The target was a bacterial 3-oxo-tetronate 4-phosphate decarboxylase, with this sequence: MTEAELRQEITRLARSLFERGYSVGSAGNMSAAVADGYLMTPTNSSLGHLDPESLSKLDLEGKHVDGLPPSKELPLHLAFYATRPQYKAVVHLHSTYATALSCLSIADEDDCLEPITPYLIMRVGRLKYLPYTMPGSPLTGEMIRGLKGRHAAVLLGNHGPVVSGPDIVSAVYAAEELEESAKLQMLLRGQGPRHLNTQQIEELRTRYGEP

The starting design was a 71-residue minibinder: MKRSYGLTKEEVKKLFKVYKELKKGAKNNDDIIKAIIDFLKDTKKKDSDLYSRKFNLMLNFYIDEEYYEKL

This is the structural model for those sequences.
Amino acid sequence: MTEAELRQEITRLARSLFERGYSVGSAGNMSAAVADGYLMTPTNSSLGHLDPESLSKLDLEGKHVDGLPPSKELPLHLAFYATRPQYKAVVHLHSTYATALSCLSIADEDDCLEPITPYLIMRVGRLKYLPYTMPGSPLTGEMIRGLKGRHAAVLLGNHGPVVSGPDIVSAVYAAEELEESAKLQMLLRGQGPRHLNTQQIEELRTRYGEP
Amino acid sequence: MKRSYGLTKEEVKKLFKVYKELKKGAKNNDDIIKAIIDFLKDTKKKDSDLYSRKFNLMLNFYIDEEYYEKL
Repeated sequence: MTEAELRQEITRLARSLFERGYSVGSAGNMSAAVADGYLMTPTNSSLGHLDPESLSKLDLEGKHVDGLPPSKELPLHLAFYATRPQYKAVVHLHSTYATALSCLSIADEDDCLEPITPYLIMRVGRLKYLPYTMPGSPLTGEMIRGLKGRHAAVLLGNHGPVVSGPDIVSAVYAAEELEESAKLQMLLRGQGPRHLNTQQIEELRTRYGEP
Repeated sequence: MKRSYGLTKEEVKKLFKVYKELKKGAKNNDDIIKAIIDFLKDTKKKDSDLYSRKFNLMLNFYIDEEYYEKL
């Protein structure tokens, strides 16, 4: 995929997320790796109204070199790329059900989502809860770096999810599946849903790997 | 399911005591997280896998202190 094609793909996927309600206002940001750096959604931009030619361009060291100034959450994205060399895209949303989950007590901090459907395991893997830090704090990136690539997806306390993937399409699909799984978990809260059992989960993880 | 990240029960208990001392010296939540990072800086230099395992565990102490208090 050329850089020009990737700019169009980021814009198309961001608009789809916005139109379906995964982001509101200027919330959420997306990035993807290219051979000579990164493309990033600009600061104070709407995912629904991106201009592909105006996306922020960063060099391999993460310095802004072209396009509009990048989202202020760029350090979150760079922390993933620094510790997960196989992943080429990062998606951060304030999607409603995932954010709601981030405001609740978490039974398993290393795997926040209950195993209700196989698609969560296949596309998201284990979702790591990270505690609240002040907006703009460099500690969020430090926490992500500290995981050393053990999780492809994190849930930021009282904030929202961040998902990485091998390409932008996979990362967006994982973010959508994460939100759908969080929604199902909220809808079934207190009702005793039948979960996948340990053997079913292990078989899925063996066959599809863990991100 | 509370992971031990490959540490023994005795190692987890010892590390939890260290966490509690770091918490006493902290003014707010960000200070606790920073103190954990600073405590592990030498481990990070020597053994990045052990660093990651201890870091994950100490974050879990912060998130669910009550569980580890009862171990």

Every structure and outcome here was computed, and no affinity was measured.

The first mutant carried N60K, in the binder's third helix, and its computed binding went down. N60 had rested against target E109 and hydrogen-bonded to target D110 and K128. An amide can both donate and accept hydrogen bonds, whereas lysine only donates and might have been repelled by K128. The mutant could not be placed reliably on the target, so that remained an inference. The starting design stayed as the baseline, the best design so far.

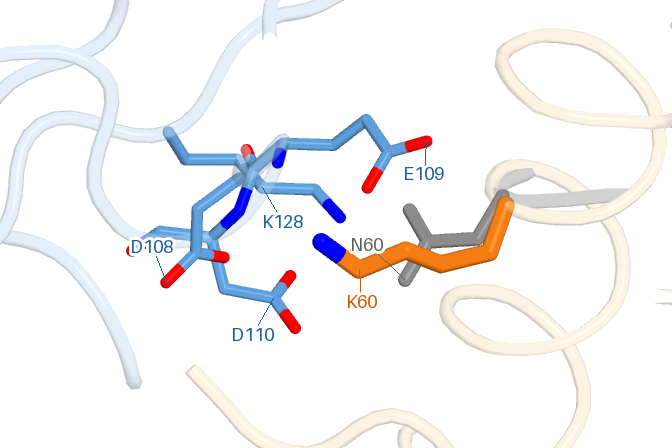
N60K is overlaid on the earlier pose near target D108, E109, D110 and K128, with the old side chain gray, the new one orange and target residues blue. The close-ups each come from a single predicted structure, whose polar contacts are dashed; the text follows the consensus of the predictions, so the two can differ.

Pairing N60D with I63L, in the same helix, also lowered computed binding, and neither was kept. Binder I63 had lain against target E109, Y129 and P131. Aspartate at 60 may have been unwelcome beside the acidic E109 and D110, but with two replacements and an uncertain structure, neither could be singled out.

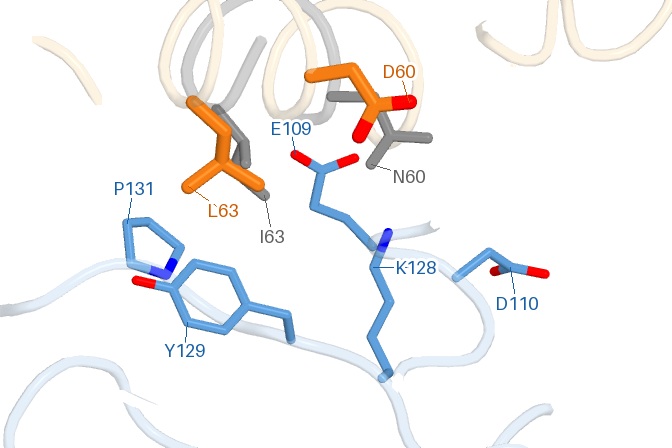
N60D and I63L are shown with target E109, D110, K128, Y129 and P131.

The next mutant combined R3K, in the binder's N-terminal loop, with S48D, in the third helix, and was predicted to bind more tightly. S48 had only grazed target K148, whereas D48 formed a salt bridge with it. K3 made less contact with target D110 than arginine had. Nearby, binder N56 gained a hydrogen bond to the backbone of target G146 and binder L59 reached target M143, while binder Y51 and S52 lost contacts. The new charge pair seemed the likelier cause, though it was never tested alone. Both replacements entered the baseline.

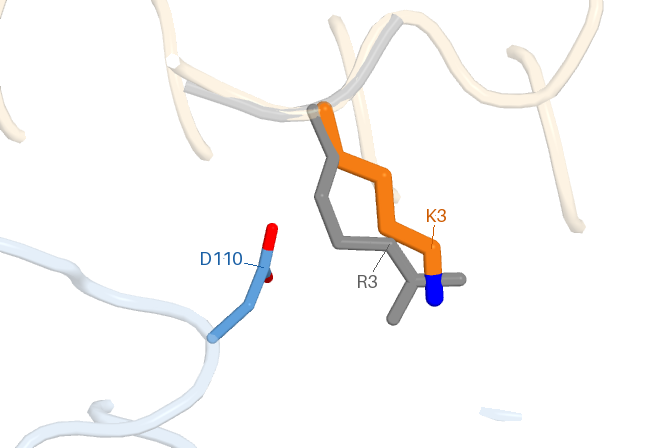
R3K is shown beside target D110.

With K34I in the second helix and D64E in the loop after the third, computed binding went down, and the baseline stood. K34 had just brushed target L139, and D64 had sat near the like charge of target E109. Glutamate would have preserved that repulsion, but no dependable structure emerged to show which replacement mattered.

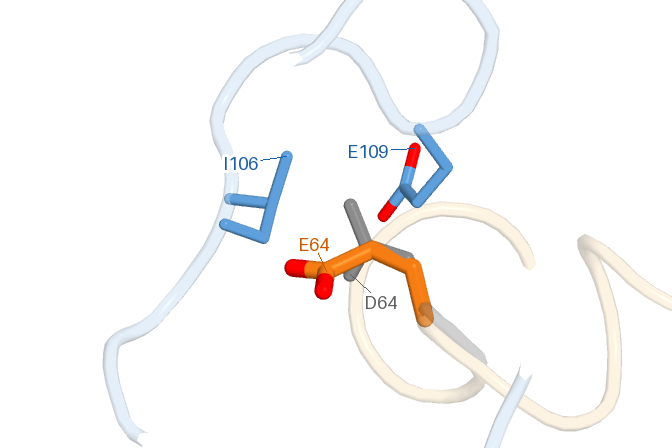
D64E is shown with target I106 and E109.

I63F on its own left computed binding about the same. The ring kept isoleucine's contacts with target E109, Y129 and P131 and also reached L130. Other contacts appeared too, including a hydrogen bond from binder N29 to the backbone of target Y132. The site apparently had room for a larger hydrophobic group without rewarding it, and I63 stayed.

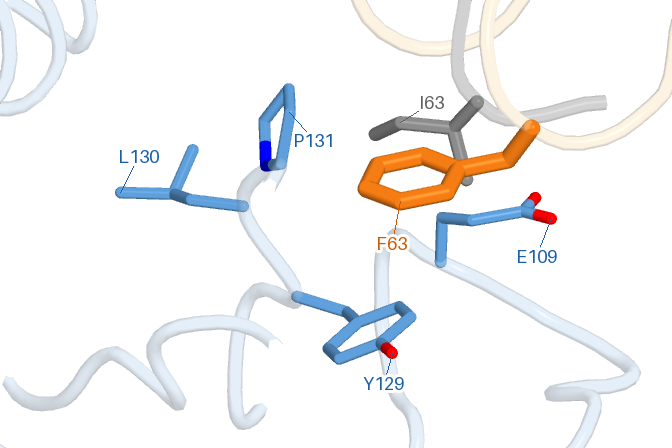
I63F is shown with target E109, Y129, L130 and P131.

Back in the N-terminal loop, K3L made no appreciable difference to predicted binding. Leucine settled against target D110, which lysine had scarcely reached, and binder Y5 also packed there. A hydrocarbon has little to offer a carboxylate, which may be why the closer contact earned nothing. The baseline kept K3.

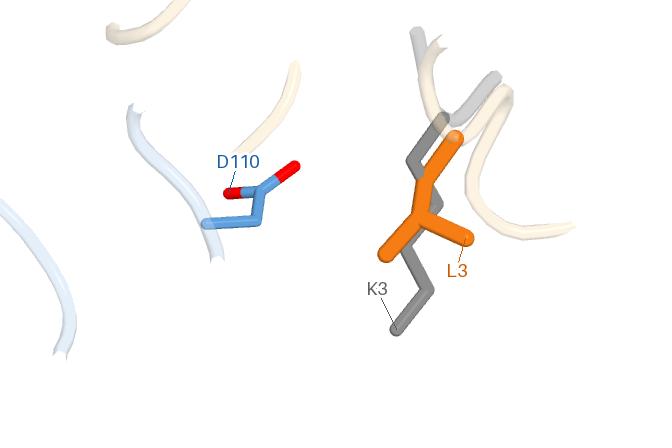
K3L is shown next to target D110.

A mutant with D49T and N56G, both in the third helix, was predicted to bind more weakly and was set aside. It removed the charge that had paired with target R150 and the amide that had bonded to the backbone of target G146. Glycine also tends to destabilize helices. Any of these could have contributed, and the mutant's position on the target was uncertain.

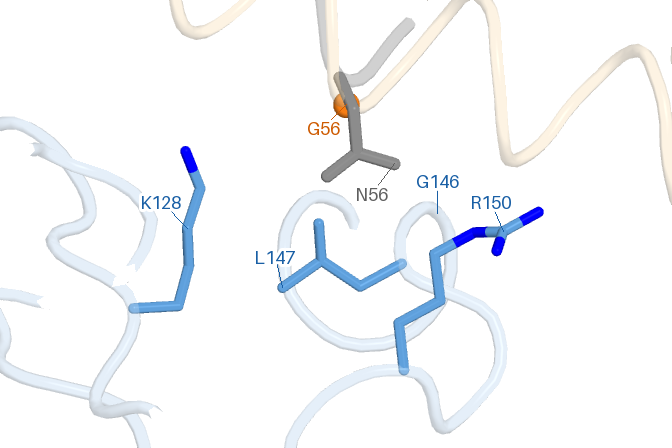
N56G is shown with target K128, G146, L147 and R150.

At one of those positions, the single replacement N56Q sent computed binding sharply up. Glutamine, longer by one methylene, exchanged the bond to target G146 for a hydrogen bond to target K128, and lay against both K128 and L147. Binder Y5 also gained a hydrogen bond to K128, while binder N60 lost its bonds to D110 and K128. The extra reach plausibly helped position 56 engage this lysine on the target's strand. This mutant became the baseline.

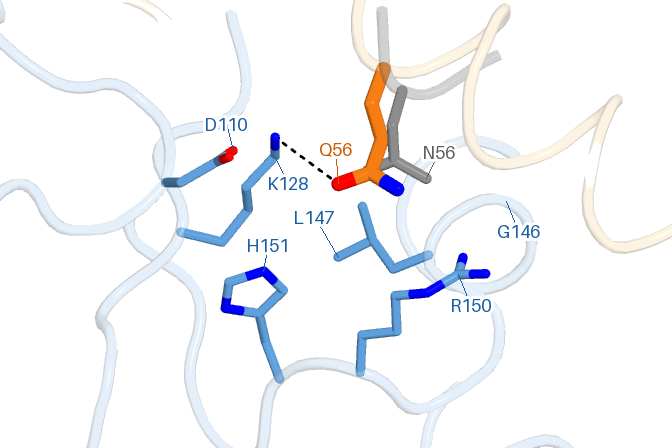
N56Q is shown with target D110, K128, G146, L147, R150 and H151.

K34L, in the second helix, lowered computed binding. Leucine made fuller contact with target L139 than lysine had, so the contacts did not explain the result. This position may have preferred a polar side chain, which would also fit the earlier mutant containing K34I. K34 was retained.

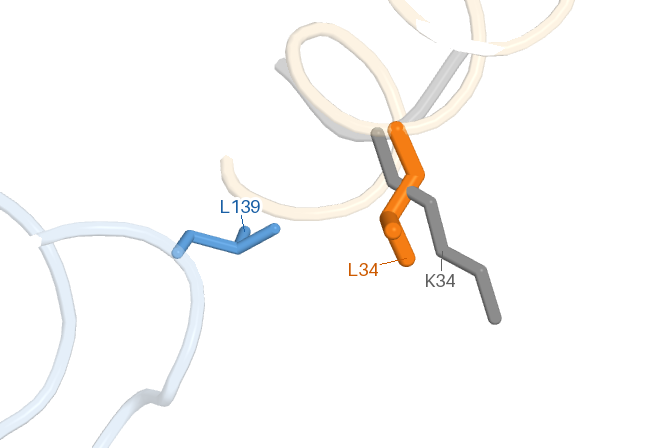
K34L is shown beside target L139.

Next came D30Y, in the second helix, together with Q56D, and this mutant was predicted to bind more tightly. D56 formed salt bridges with target K128 and R150, although it also sat near the acidic D110. Elsewhere, binder K3 paired with target D108, and binder I37 and K44 met target E142 and K148, respectively. Y30, however, found no lasting partner, whereas D30 had touched target T133, M134 and L139 and hydrogen-bonded to S137 and the M134 backbone. A gain at 56 seemed to have outweighed a loss at 30, and both replacements went into the baseline.

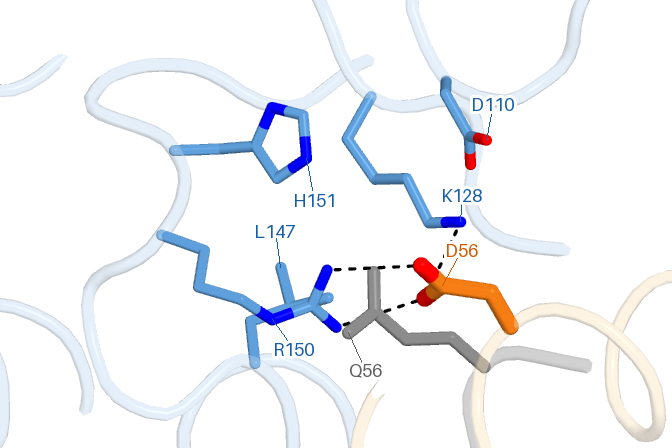
Q56D is shown with target D110, K128, L147, R150 and H151.

Y30D then put aspartate back at position 30, and computed binding went up. D30 again fitted against target T133, M134 and L139, with its hydrogen bonds to S137 and the M134 backbone restored. A small acceptor apparently suited this target loop better than a bulky ring. The mutant became the baseline. Because it differed from the N56Q mutant only at position 56, it also showed that the predictions preferred aspartate to glutamine there.

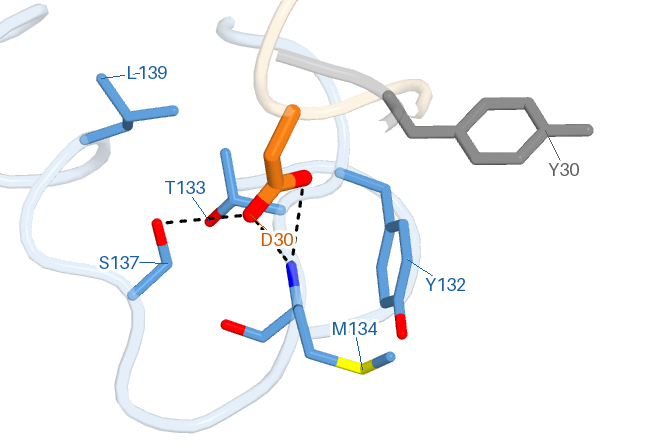
Y30D is shown with target Y132, T133, M134, S137 and L139, with the old binder overlaid on the new pose.

When D48W and D56H were made together in the third helix, computed binding fell steeply. The baseline's D48 had paired with target K148, and its D56 with target K128 and R150. Losing both negative charges opposite this basic patch was a plausible cause, though the mutant gave no trustworthy structure and the two effects could not be separated. Both aspartates stayed.

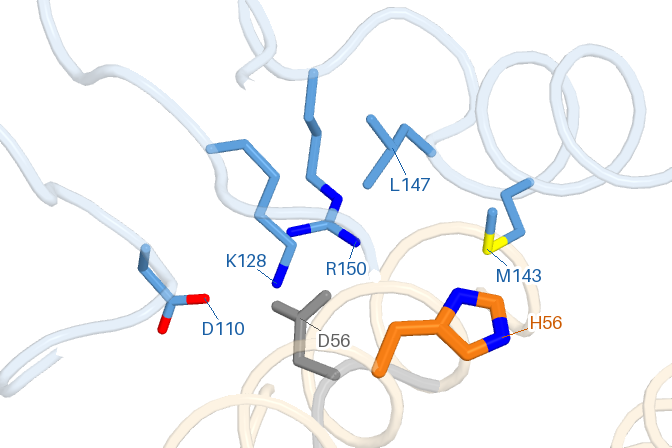
D56H is overlaid on the earlier pose with target D110, K128, M143, L147 and R150.

The mutant carrying K3R and F55S was predicted to bind far more weakly, leaving the baseline in place. K3 had formed salt bridges with target D108 and D110, and F55, in the third helix, had covered M143, G146 and L147 on a target helix. Arginine preserved the charge, while serine removed a broad nonpolar surface. That made F55S the stronger suspect, although it was not isolated and the new contacts could not be established.

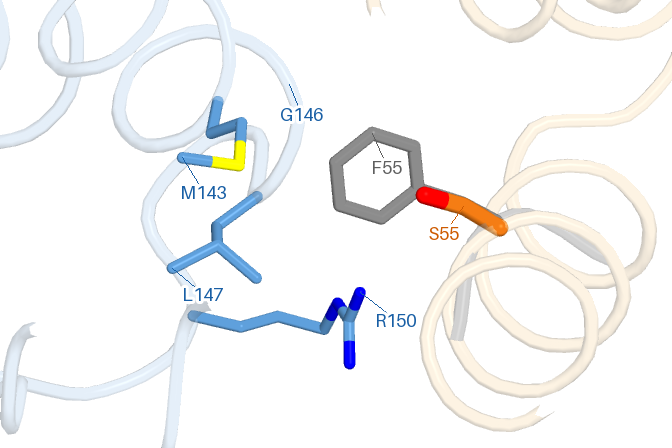
F55S is overlaid on the earlier pose with target M143, G146, L147 and R150.

Combining Y51E with L59M, both in the third helix, brought a large drop in computed binding, and neither was adopted. In the baseline, Y51 had lain against target G146 and K148 and hydrogen-bonded to the G146 backbone. E51 held no stable contact, despite the lysine nearby, and binder K44 lost its hold on K148 too. M59 made fuller contact with target P131 and M143 than leucine had. The losses around position 51 therefore looked like the better explanation, without clearing methionine.

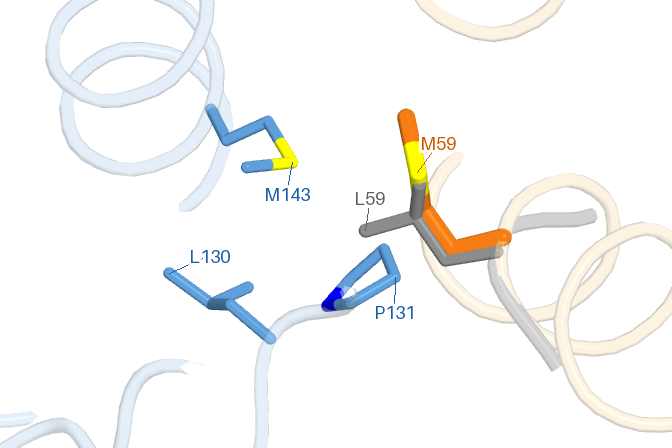
L59M is shown with target L130, P131 and M143.

L59M was also paired with N60D, and computed binding again went far down, so the baseline held. L59 had lightly touched target L130, P131 and M143, and N60 had rested on target E109. The mutant's placement was unreliable, but an acid beside E109 could have been repelled. Each replacement had now appeared in two mutants predicted to bind more weakly, and neither had been tried alone.

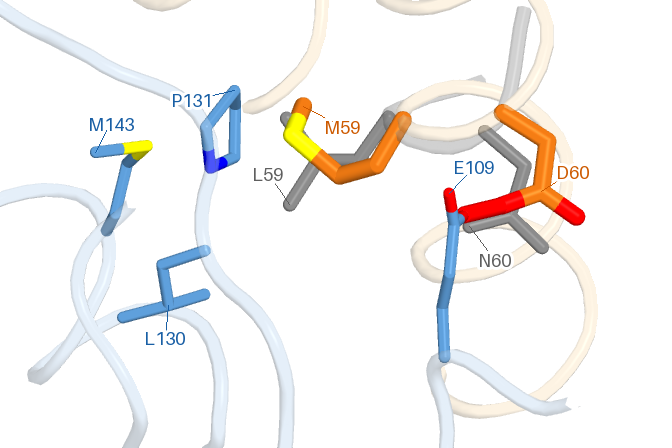
L59M and N60D are shown with target E109, L130, P131 and M143.

The best design overall was the baseline reached with Y30D. It differed from the start by R3K, S48D and N56D, had a confidently modelled interface, and was predicted to bind far more tightly. Its sequence was: MKKSYGLTKEEVKKLFKVYKELKKGAKNNDDIIKAIIDFLKDTKKKDDDLYSRKFDLMLNFYIDEEYYEKL

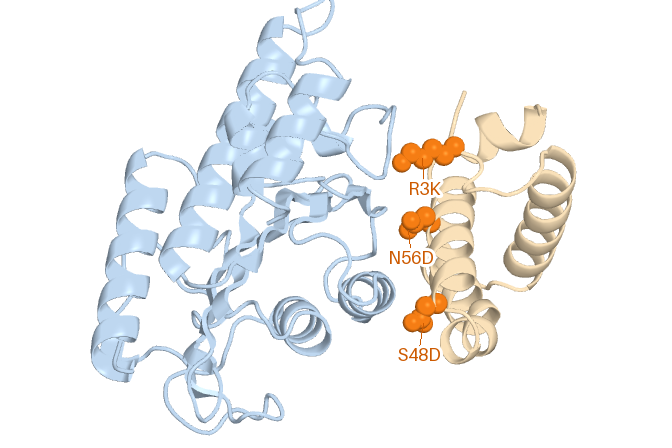
The whole final complex is shown with the target pale blue, the binder pale orange and the side chains that differ from the start as orange spheres.

Taken together, the predictions favored a binder whose third helix offered acids to the target's basic residues: aspartate at 56 for K128 and R150 and, on less direct evidence, aspartate at 48 for K148. They also favored aspartate over tyrosine at binder position 30, where it accepted hydrogen bonds from the target loop at M134 and S137.

Around these polar contacts, the favored design kept the aromatic Y51 and F55 against the target surface from M143 to K148, and Y62 and I63 against target P131, with phenylalanine tolerated at 63. Binder K2, K3 and Y5 met the target's acidic loop at D108, E109 and D110, although leucine at 3 had served about as well in an earlier baseline. Binder position 60 did best as neutral asparagine, and 34 as lysine.

The predictions disfavored mutants that put either charge at 60, placed a hydrophobic residue at 34, brought glycine or histidine to 56, or removed the rings at 51 or 55, though much of that evidence came from paired replacements. Added nonpolar contact at 3, 34 or 63 did not raise computed binding, and the gains came in mutants that matched charges and hydrogen bonds to particular partners on the target.